# Side chain by side chain: a minibinder for a peptidylprolyl isomerase

The starting design is an 81-residue minibinder modelled against a peptidylprolyl isomerase from Parabasalia.

Target sequence: MGFLLLFYLIKYIISLQANDSRLKIGIIKAAPNCDRWIEDGNWIYAHIVARVEGRDEPVLNTYNDKPMYLMVNNSKFIPGFNIGLRGACEFETRRITIPPELAYGDKFVDGLFGPQATWTVDAEILEILKDISI

Starting binder sequence: SVRAALAALLPPEALANLDNALIFLFMRVVDPSGTAYLIQNPDPDAPEGDPLNAPLSIRPVTDEEFDEAERRFREALRRRR

This is the structural model for those sequences.
Amino acid sequence: MGFLLLFYLIKYIISLQANDSRLKIGIIKAAPNCDRWIEDGNWIYAHIVARVEGRDEPVLNTYNDKPMYLMVNNSKFIPGFNIGLRGACEFETRRITIPPELAYGDKFVDGLFGPQATWTVDAEILEILKDISI
Amino acid sequence: SVRAALAALLPPEALANLDNALIFLFMRVVDPSGTAYLIQNPDPDAPEGDPLNAPLSIRPVTDEEFDEAERRFREALRRRR
């Protein structure tokens, strides 16, 4: 077992831990009871506010109009968004801080966000549609 | 704009190829001109033969059209279980 193999193992372990520790979930408003929670494949009805760190104007803000419906995990949403929604209680509002590696990485859209952007997503879970098949 | 709202949710590769995206959502977006758009997949009025490869349906809607579309969308989700 060479020093180079140990070096690559350490880099691999550090990479895994960095990804886990950089996705952050905060509870803005707790649900009164957690009788229902988000599982993969559920549709949810939710308000979503998506922001890029360092900018005050949200890129998406459904409070300006109507909540949206989305299916958790089976959609090609950015990975951190899907991961951050799992286990959220119905009626909870959570803030998901998404590091670039679980969002857009080095990609960018002029006028909206730059490369290596950290995102913050506030999700208010209004309804979990568990009785709807996947 | 519709593209700006989708850019908040989707990787750039999916934005470039909405026709083949497996994107499951239903939302309304009002653009700066005041026009409301409905963005949805699955679309209950779309041909049944290709639900996993159906493009996002993006169309302008009135308030009344949106309310009817939402009712139909929820009913279609219930039928799919």
């Amino acid at each position: 077992m060479g020093f180079l193999l140990l070096f690559y193992l350490i880099k691999y372990i550090i990479s895994l831990q960095a990804n886990d520790s950089r996705l952050k979930i905060g509870i803005i408003k707790a649900a009164p009871n957690c009788d229902r929670w988000i599982e993969d494949g559920n549709w949810i009805y939710a308000h979503i506010v998506a922001r890029v760190e360092g900018r005050d104007e949200p890129v998406l803000n459904t409070y300006n109009d109507k909540p949206m419906y989305l299916m958790v995990n089976n959609s090609k949403f950015i990975p951190g968004f899907n991961i951050g929604l799992r286990g959220a209680c119905e009626f909870e509002t959570r803030r998901i801080t998404i590091p670039p590696e679980l969002a857009y990485g080095d990609k960018f859209v002029d006028g909206l966000f730059g490369p290596q952007a950290t995102w913050t997503v506030d999700a208010e879970i209004l309804e979990i549609l568990k009785d709807i098949s996947i | 704009s519709v593209r700006a709202a989708l850019a908040a949710l989707l990787p750039p590769e999916a934005l470039a190829n909405l026709d083949n995206a497996l994107i499951f959502l239903f939302m309304r977006v009002v653009d700066p001109s005041g026009t409301a758009y409905l963005i949805q997949n699955p679309d209950p009025d779309a041909p049944e033969g290709d639900p996993l490869n159906a493009p996002l349906s993006i169309r302008p809607v009135t308030d009344e059209e949106f309310d009817e579309a939402e009712r139909r969308f929820r009913e279609a989700l219930r039928r799919r279980r």

The binder's first helix and the following loop rest on a largely hydrophobic patch that includes the target's Leu60, Phe77 and Tyr104. Binder residues 24 to 28 run alongside the target strand bearing Tyr69 and Met71, and the binder's third helix lies across target Tyr69, Trp43 and Ile132.

All structures and binding effects here are computed, and experiments would be needed to confirm them.

## Glu13Gln, Glu70Phe and Arg78Val

How would Glu13Gln, Glu70Phe and Arg78Val together change the binder's engagement with the target?

Result: Predicted engagement weakens sharply, leaving no reliable pose. Binder Glu70 originally hydrogen-bonds to target Tyr69, which phenylalanine cannot do. Binder Arg78 lies against target Ile132, while Glu13 only grazes target Lys107. The lost hydrogen bond is a plausible cause, but the three effects cannot be separated.

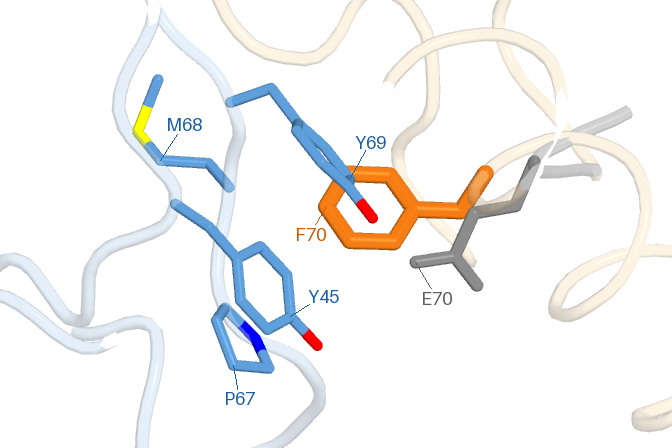
Glu70Phe overlaid on the earlier pose near target Tyr45, Met68 and Tyr69, with the old side chain gray, the new one orange and target residues blue. The close-ups each come from a single predicted structure, whose polar contacts are dashed; some don't hold up in repeat predictions, and the text doesn't count them.

## Pro42Leu

Does Pro42Leu enhance binding to the target?

Result: No, predicted binding is about the same. The binder's loop proline touches target Trp43, whereas leucine makes no lasting contact. Binder Leu25 also slips away from target Met68 and Leu70, so these contacts seem to have some slack. The starting design stays.

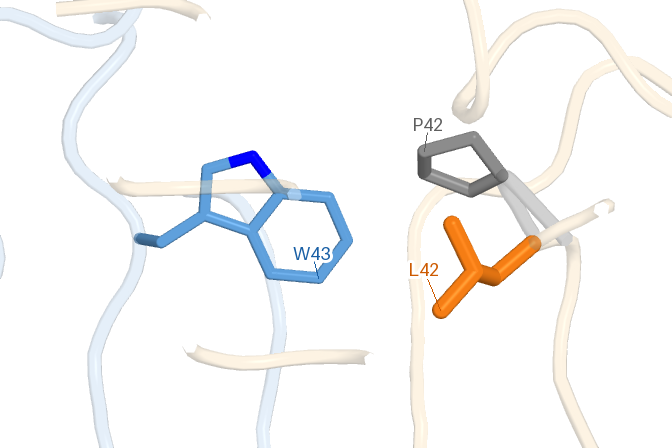
Pro42Leu beside target Trp43.

## Phe26Arg, Phe66Ser and Glu70Lys

Does a binder with Phe26Arg, Phe66Ser and Glu70Lys hold the target more tightly or more loosely than the best design so far?

Result: Far more loosely, by prediction, with no convincing placement. Binder Phe26 and Glu70 both meet target Tyr69, and binder Phe66 leans on target Lys66. Removing two aromatic rings and reversing a charge may dismantle this surface, though no single substitution can be blamed.

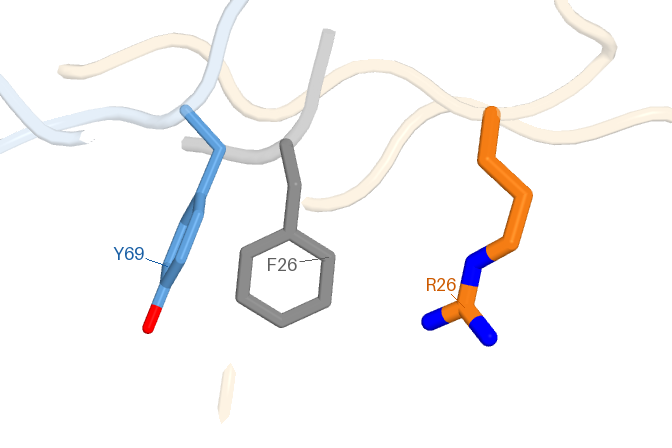
Phe26Arg overlaid on the earlier pose beside target Tyr69.

## Leu10Met, Leu25Asn and Phe66Pro

Say we engineer Leu10Met, Leu25Asn and Phe66Pro into the binder. Gain, loss, or no real change?

Result: A large predicted loss, and the pose becomes uncertain. Binder Leu10 and Leu25 both contact target Phe77, with Leu25 also reaching target Met68 and Leu70. Polar asparagine is a poor match for that greasy patch, and proline at 66 could distort the binder's third helix. Either might contribute.

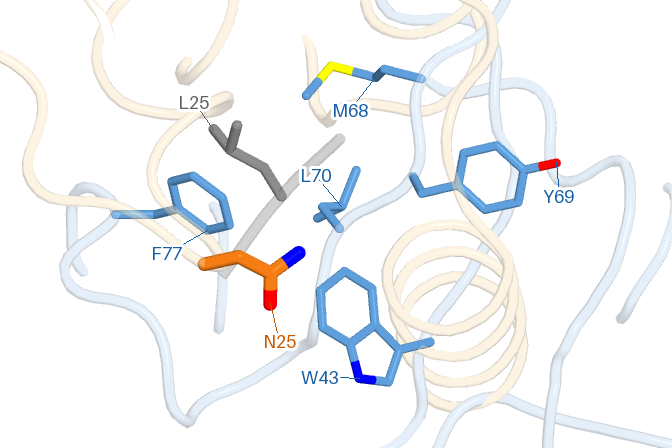
Leu25Asn overlaid on the earlier pose among target Trp43, Met68, Leu70 and Phe77.

## Phe24Ala

What consequence does Phe24Ala have for binding?

Result: Predicted binding becomes much weaker, with no dependable pose. Binder Phe24 nestles against target Trp43, Met71 and Asn74, while its backbone hydrogen-bonds to target Met71 and Ser75. Alanine retains the backbone groups, so the ring probably provides essential packing and holds them in position.

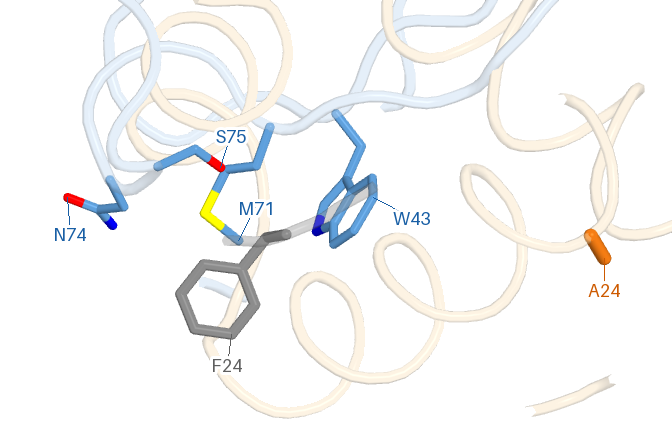
Phe24Ala overlaid on the earlier pose among target Trp43, Met71, Asn74 and Ser75.

## Phe66Gln

How would Phe66Gln change engagement with the target?

Result: It greatly weakens predicted engagement, and the binder finds no settled position. Binder Phe66 touches only target Lys66, which hardly explains so large an effect. The ring may also brace the binder's own fold. Losing it could account for much of the damage in the designs with serine or proline here.

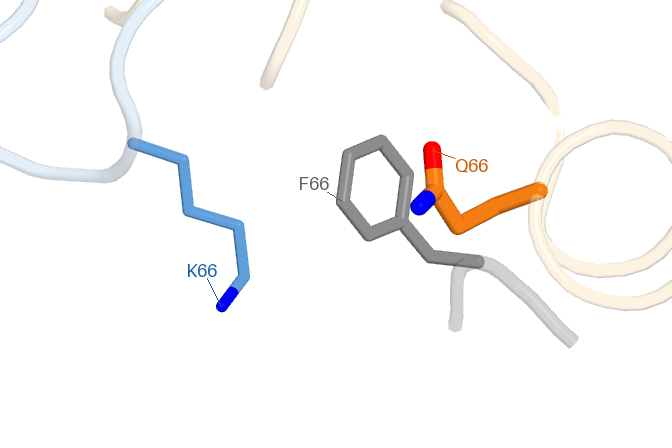
Phe66Gln overlaid on the earlier pose beside target Lys66.

## Arg28Leu

Does Arg28Leu enhance binding?

Result: No, predicted binding falls steeply and no trustworthy pose emerges. Arg28, on the binder's strand, forms a salt bridge with target Asp65 and lies along target Lys66. Leucine is shorter and uncharged, so this polar loop likely needs a partner that can complement its aspartate.

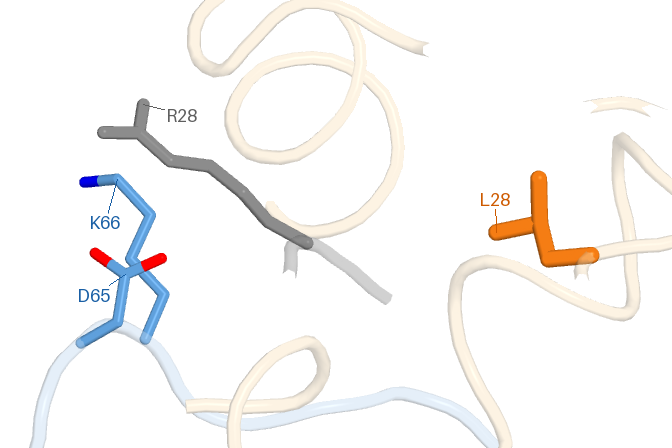
Arg28Leu overlaid on the earlier pose near target Asp65 and Lys66.

## Arg74Trp

Does Arg74Trp make binding tighter or looser than in the best design so far?

Result: Much looser in the prediction, without a credible pose. Binder Arg74 rests on target Tyr69, hydrogen-bonds to it and forms a salt bridge with target Glu127. Tryptophan replaces that flexible, charged chain with a rigid ring system, which may crowd the site or disrupt its polar contacts.

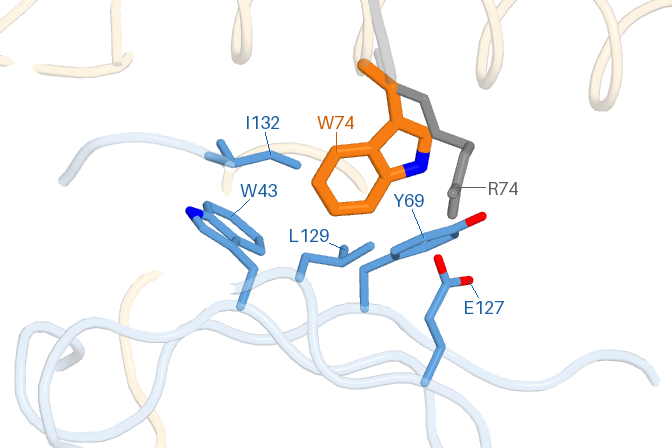
Arg74Trp overlaid on the earlier pose near target Tyr69, Glu127, Leu129 and Ile132.

## Ala21Tyr, Phe26Arg and Met27Ser

Say we introduce Ala21Tyr, Phe26Arg and Met27Ser. Gain, loss, or no real change?

Result: A heavy predicted loss, with the binder's placement unresolved. Binder Ala21 has no persistent target contact, but Phe26 and Met27 cover target Tyr69 and Met68. Making both polar probably strips the strand of hydrophobic packing. Phe26Arg appears in both this and an earlier poor design, though never alone.

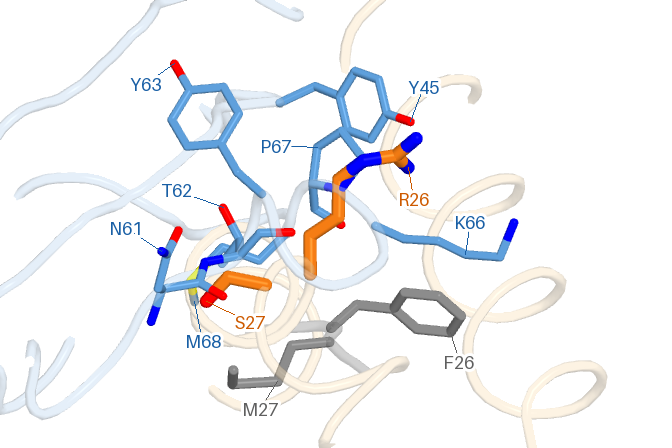
Phe26Arg and Met27Ser overlaid on the earlier pose near target Tyr45, Thr62, Lys66 and Met68.

## Leu22Phe

What does Leu22Phe do to binding?

Result: Very little; predicted binding is essentially unchanged. Binder Leu22 has side-chain and backbone contacts with target Lys76, while phenylalanine merely brushes target Asn74 and Lys76. Neighbouring binder Ile23 picks up target Phe77, perhaps compensating. The starting design remains the best so far.

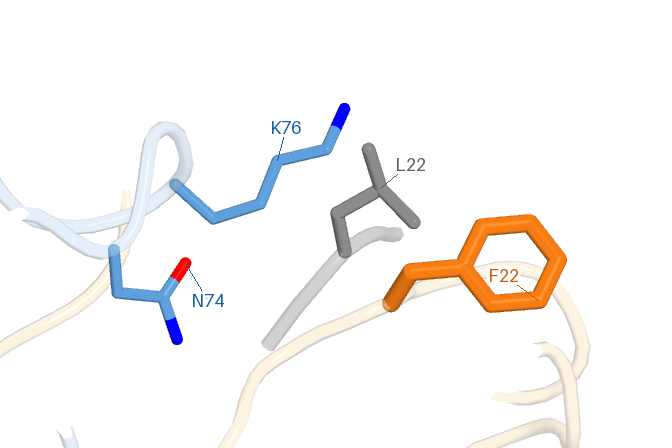
Leu22Phe near target Asn74 and Lys76.

## Asn17Asp, Leu22Pro and Phe24Tyr

How would Asn17Asp, Leu22Pro and Phe24Tyr change engagement?

Result: They strengthen predicted engagement, and all three carry forward in the new best design so far.

Binder Tyr24 keeps the packing on target Trp43 and Met71 and the backbone bond to Met71. It gives up target Asn74 and Ser75 but reaches Ile134. Binder Pro22 still touches target Lys76, without the backbone hydrogen bond, and position 17 makes no stable target contact before or after. A longer aromatic side chain and a stiffer loop could both help, but neither is tested alone.

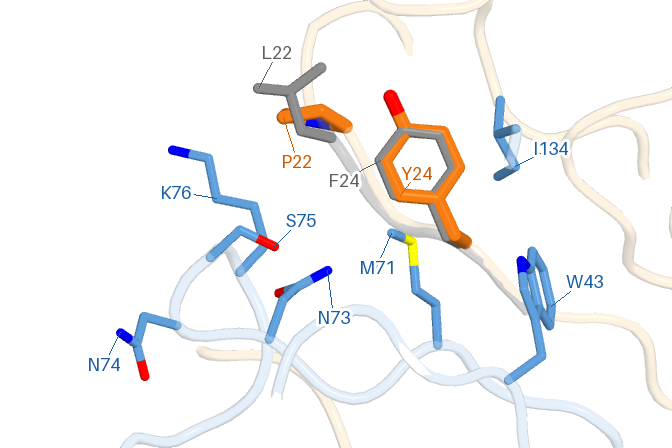
Phe24Tyr and Leu22Pro near target Trp43, Met71, Lys76 and Ile134.

## Leu10Met, Pro11Arg and Leu25Pro

Does adding Leu10Met, Pro11Arg and Leu25Pro enhance binding?

Result: No, it reduces predicted binding. Binder Met10 keeps leucine's contacts and adds target Lys76. Binder Arg11 trades proline's contact with target Tyr104 for hydrogen bonds to the backbone of target Ser75, Lys76 and Phe77.

However, binder Pro25 loses target Leu70, and the adjacent Tyr24 loses both its packing on target Trp43 and its backbone bond to Met71. Proline suits strands poorly, making it the likeliest cause. None of the three is kept.

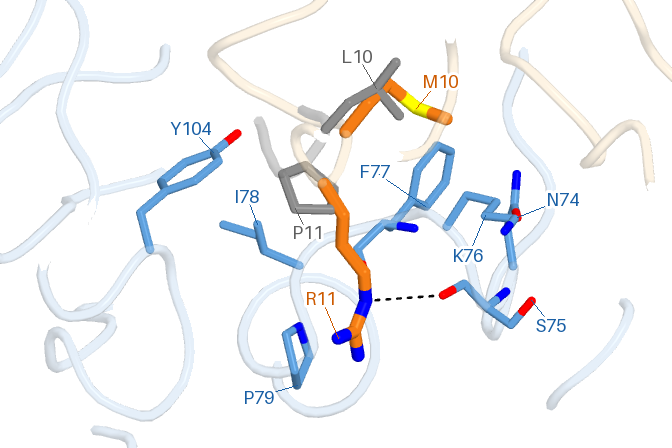
Pro11Arg and Leu10Met near target Ser75, Lys76, Phe77 and Tyr104.

## Arg74Gln

Does Arg74Gln bind more tightly or more loosely than the best design so far?

Result: Neither; it is predicted to bind about as well, and Arg74 stays. Glutamine preserves the packing and hydrogen bond with target Tyr69 but drops the salt bridge to target Glu127. That bridge therefore looks dispensable, suggesting that tryptophan's problem here is its bulk or a poor fit to Tyr69.

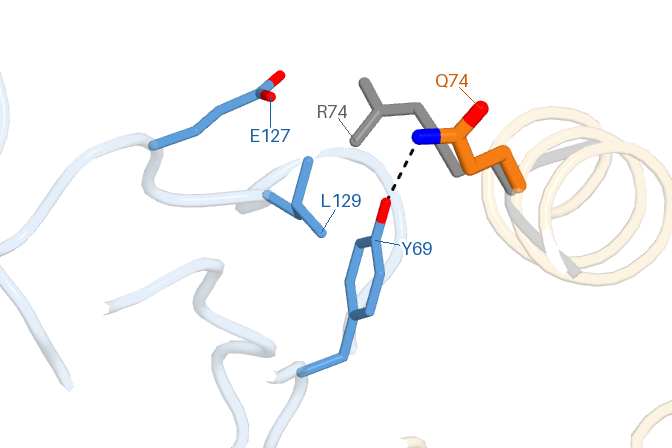
Arg74Gln near target Tyr69, Glu127 and Leu129.

## Phe73Ala

Say we make Phe73Ala. Gain, loss, or no real change?

Result: A predicted loss, so Phe73 stays. From the binder's third helix, its ring spans target Trp43 and Tyr69, and alanine reaches neither. Binder Leu77 also lets go of target Ile132. New contacts elsewhere, including binder Tyr24 with target Asn74, apparently cannot replace this aromatic packing.

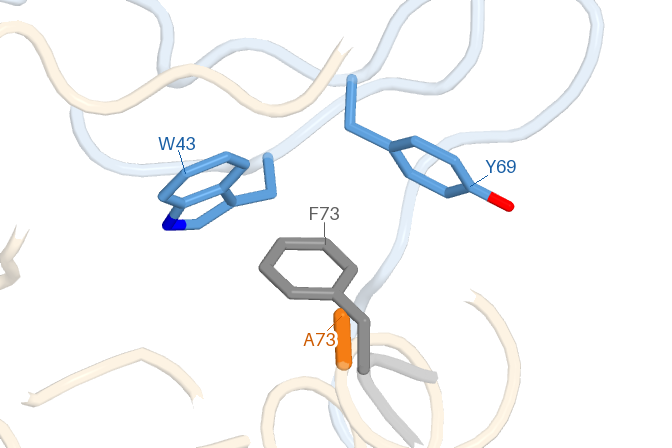
Phe73Ala beside target Trp43 and Tyr69.

## Pro11Lys

What consequence does Pro11Lys have for binding?

Result: Predicted binding becomes stronger, and Lys11 joins the best design so far. It gives up proline's contact with target Tyr104, but hydrogen-bonds to the backbone of target Ser75, lies against target Lys76 and pairs with it backbone to backbone. Binder Met27 also gains target Leu60, though some packing elsewhere is lost.

Unlike proline, lysine has a backbone NH to donate, and its long side chain can reach exposed carbonyls. Arginine makes similar bonds here, which suggests that its companion substitutions cause that design's decline.

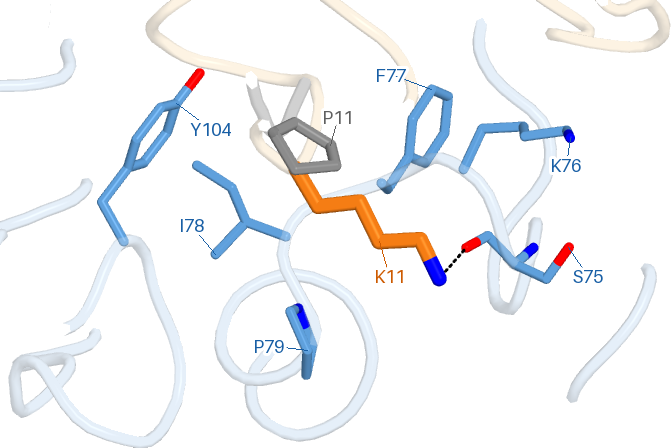
Pro11Lys near target Ser75, Lys76, Phe77 and Tyr104.

## Met27Trp

How would Met27Trp change engagement?

Result: It weakens predicted engagement, so Met27 stays. Tryptophan keeps methionine's contacts with target Leu60 and Met68 and adds Thr62. Farther away, binder Pro42 and Leu77 lose target Ile134 and Ile132. The bulky ring may tilt the binder, although the local contacts alone do not explain the decline.

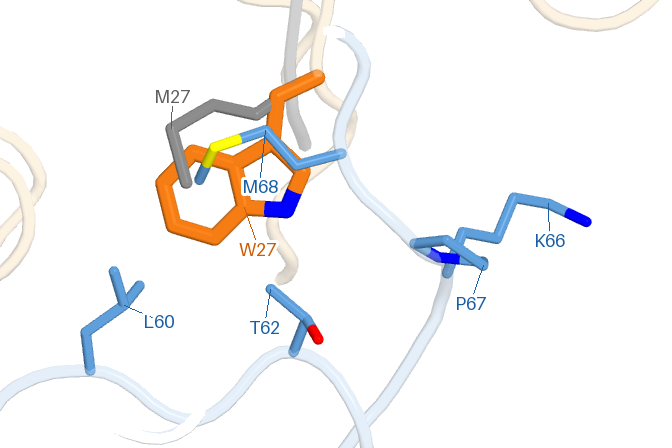
Met27Trp near target Leu60, Thr62 and Met68.

## What this target wants

The best design overall carries Pro11Lys, Asn17Asp, Leu22Pro and Phe24Tyr. It is predicted to bind far better than the starting design, with a confidently modelled interface.

Final binder sequence: SVRAALAALLKPEALADLDNAPIYLFMRVVDPSGTAYLIQNPDPDAPEGDPLNAPLSIRPVTDEEFDEAERRFREALRRRR

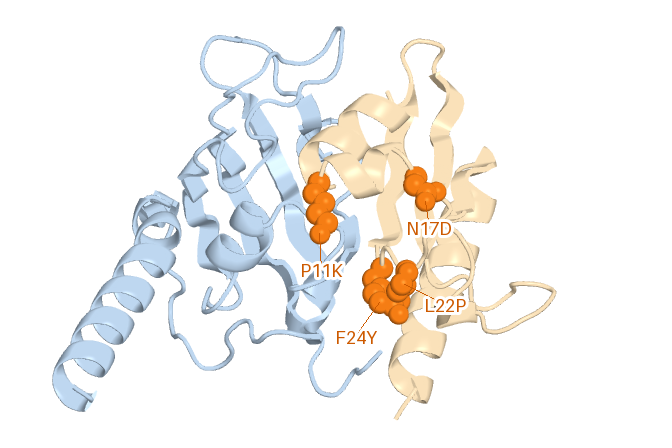
The final complex, with the target pale blue, the binder pale orange and side chains that differ from the start as orange spheres.

The predictions favor aromatic rings at binder position 24, against target Trp43 and Met71, and at 73, across target Trp43 and Tyr69. They also favor keeping Phe66, possibly for the binder's own structure. Between positions 25 and 27, the leucine, phenylalanine and methionine appear to suit the hydrophobic surface around target Phe77, Tyr69 and Met68. Binder Ala8, Leu9 and Leu10 supply further packing, though only Leu10 is ever varied.

Among polar contacts, the predictions favor Arg28 opposite target Asp65, Lys11 donating hydrogen bonds to the target's Ser75 and Lys76 backbone, and a slender hydrogen-bonding side chain at binder position 74 for target Tyr69. Binder Glu70 is probably worth keeping too, while positions 22 and 42 look more tolerant.

They disfavor removing the rings at 24, 66 or 73, replacing Arg28 with leucine, and putting tryptophan at 27 or 74. Less certainly, because those substitutions come in groups, they also argue against proline or polar residues in the binder's strand at positions 25 to 27.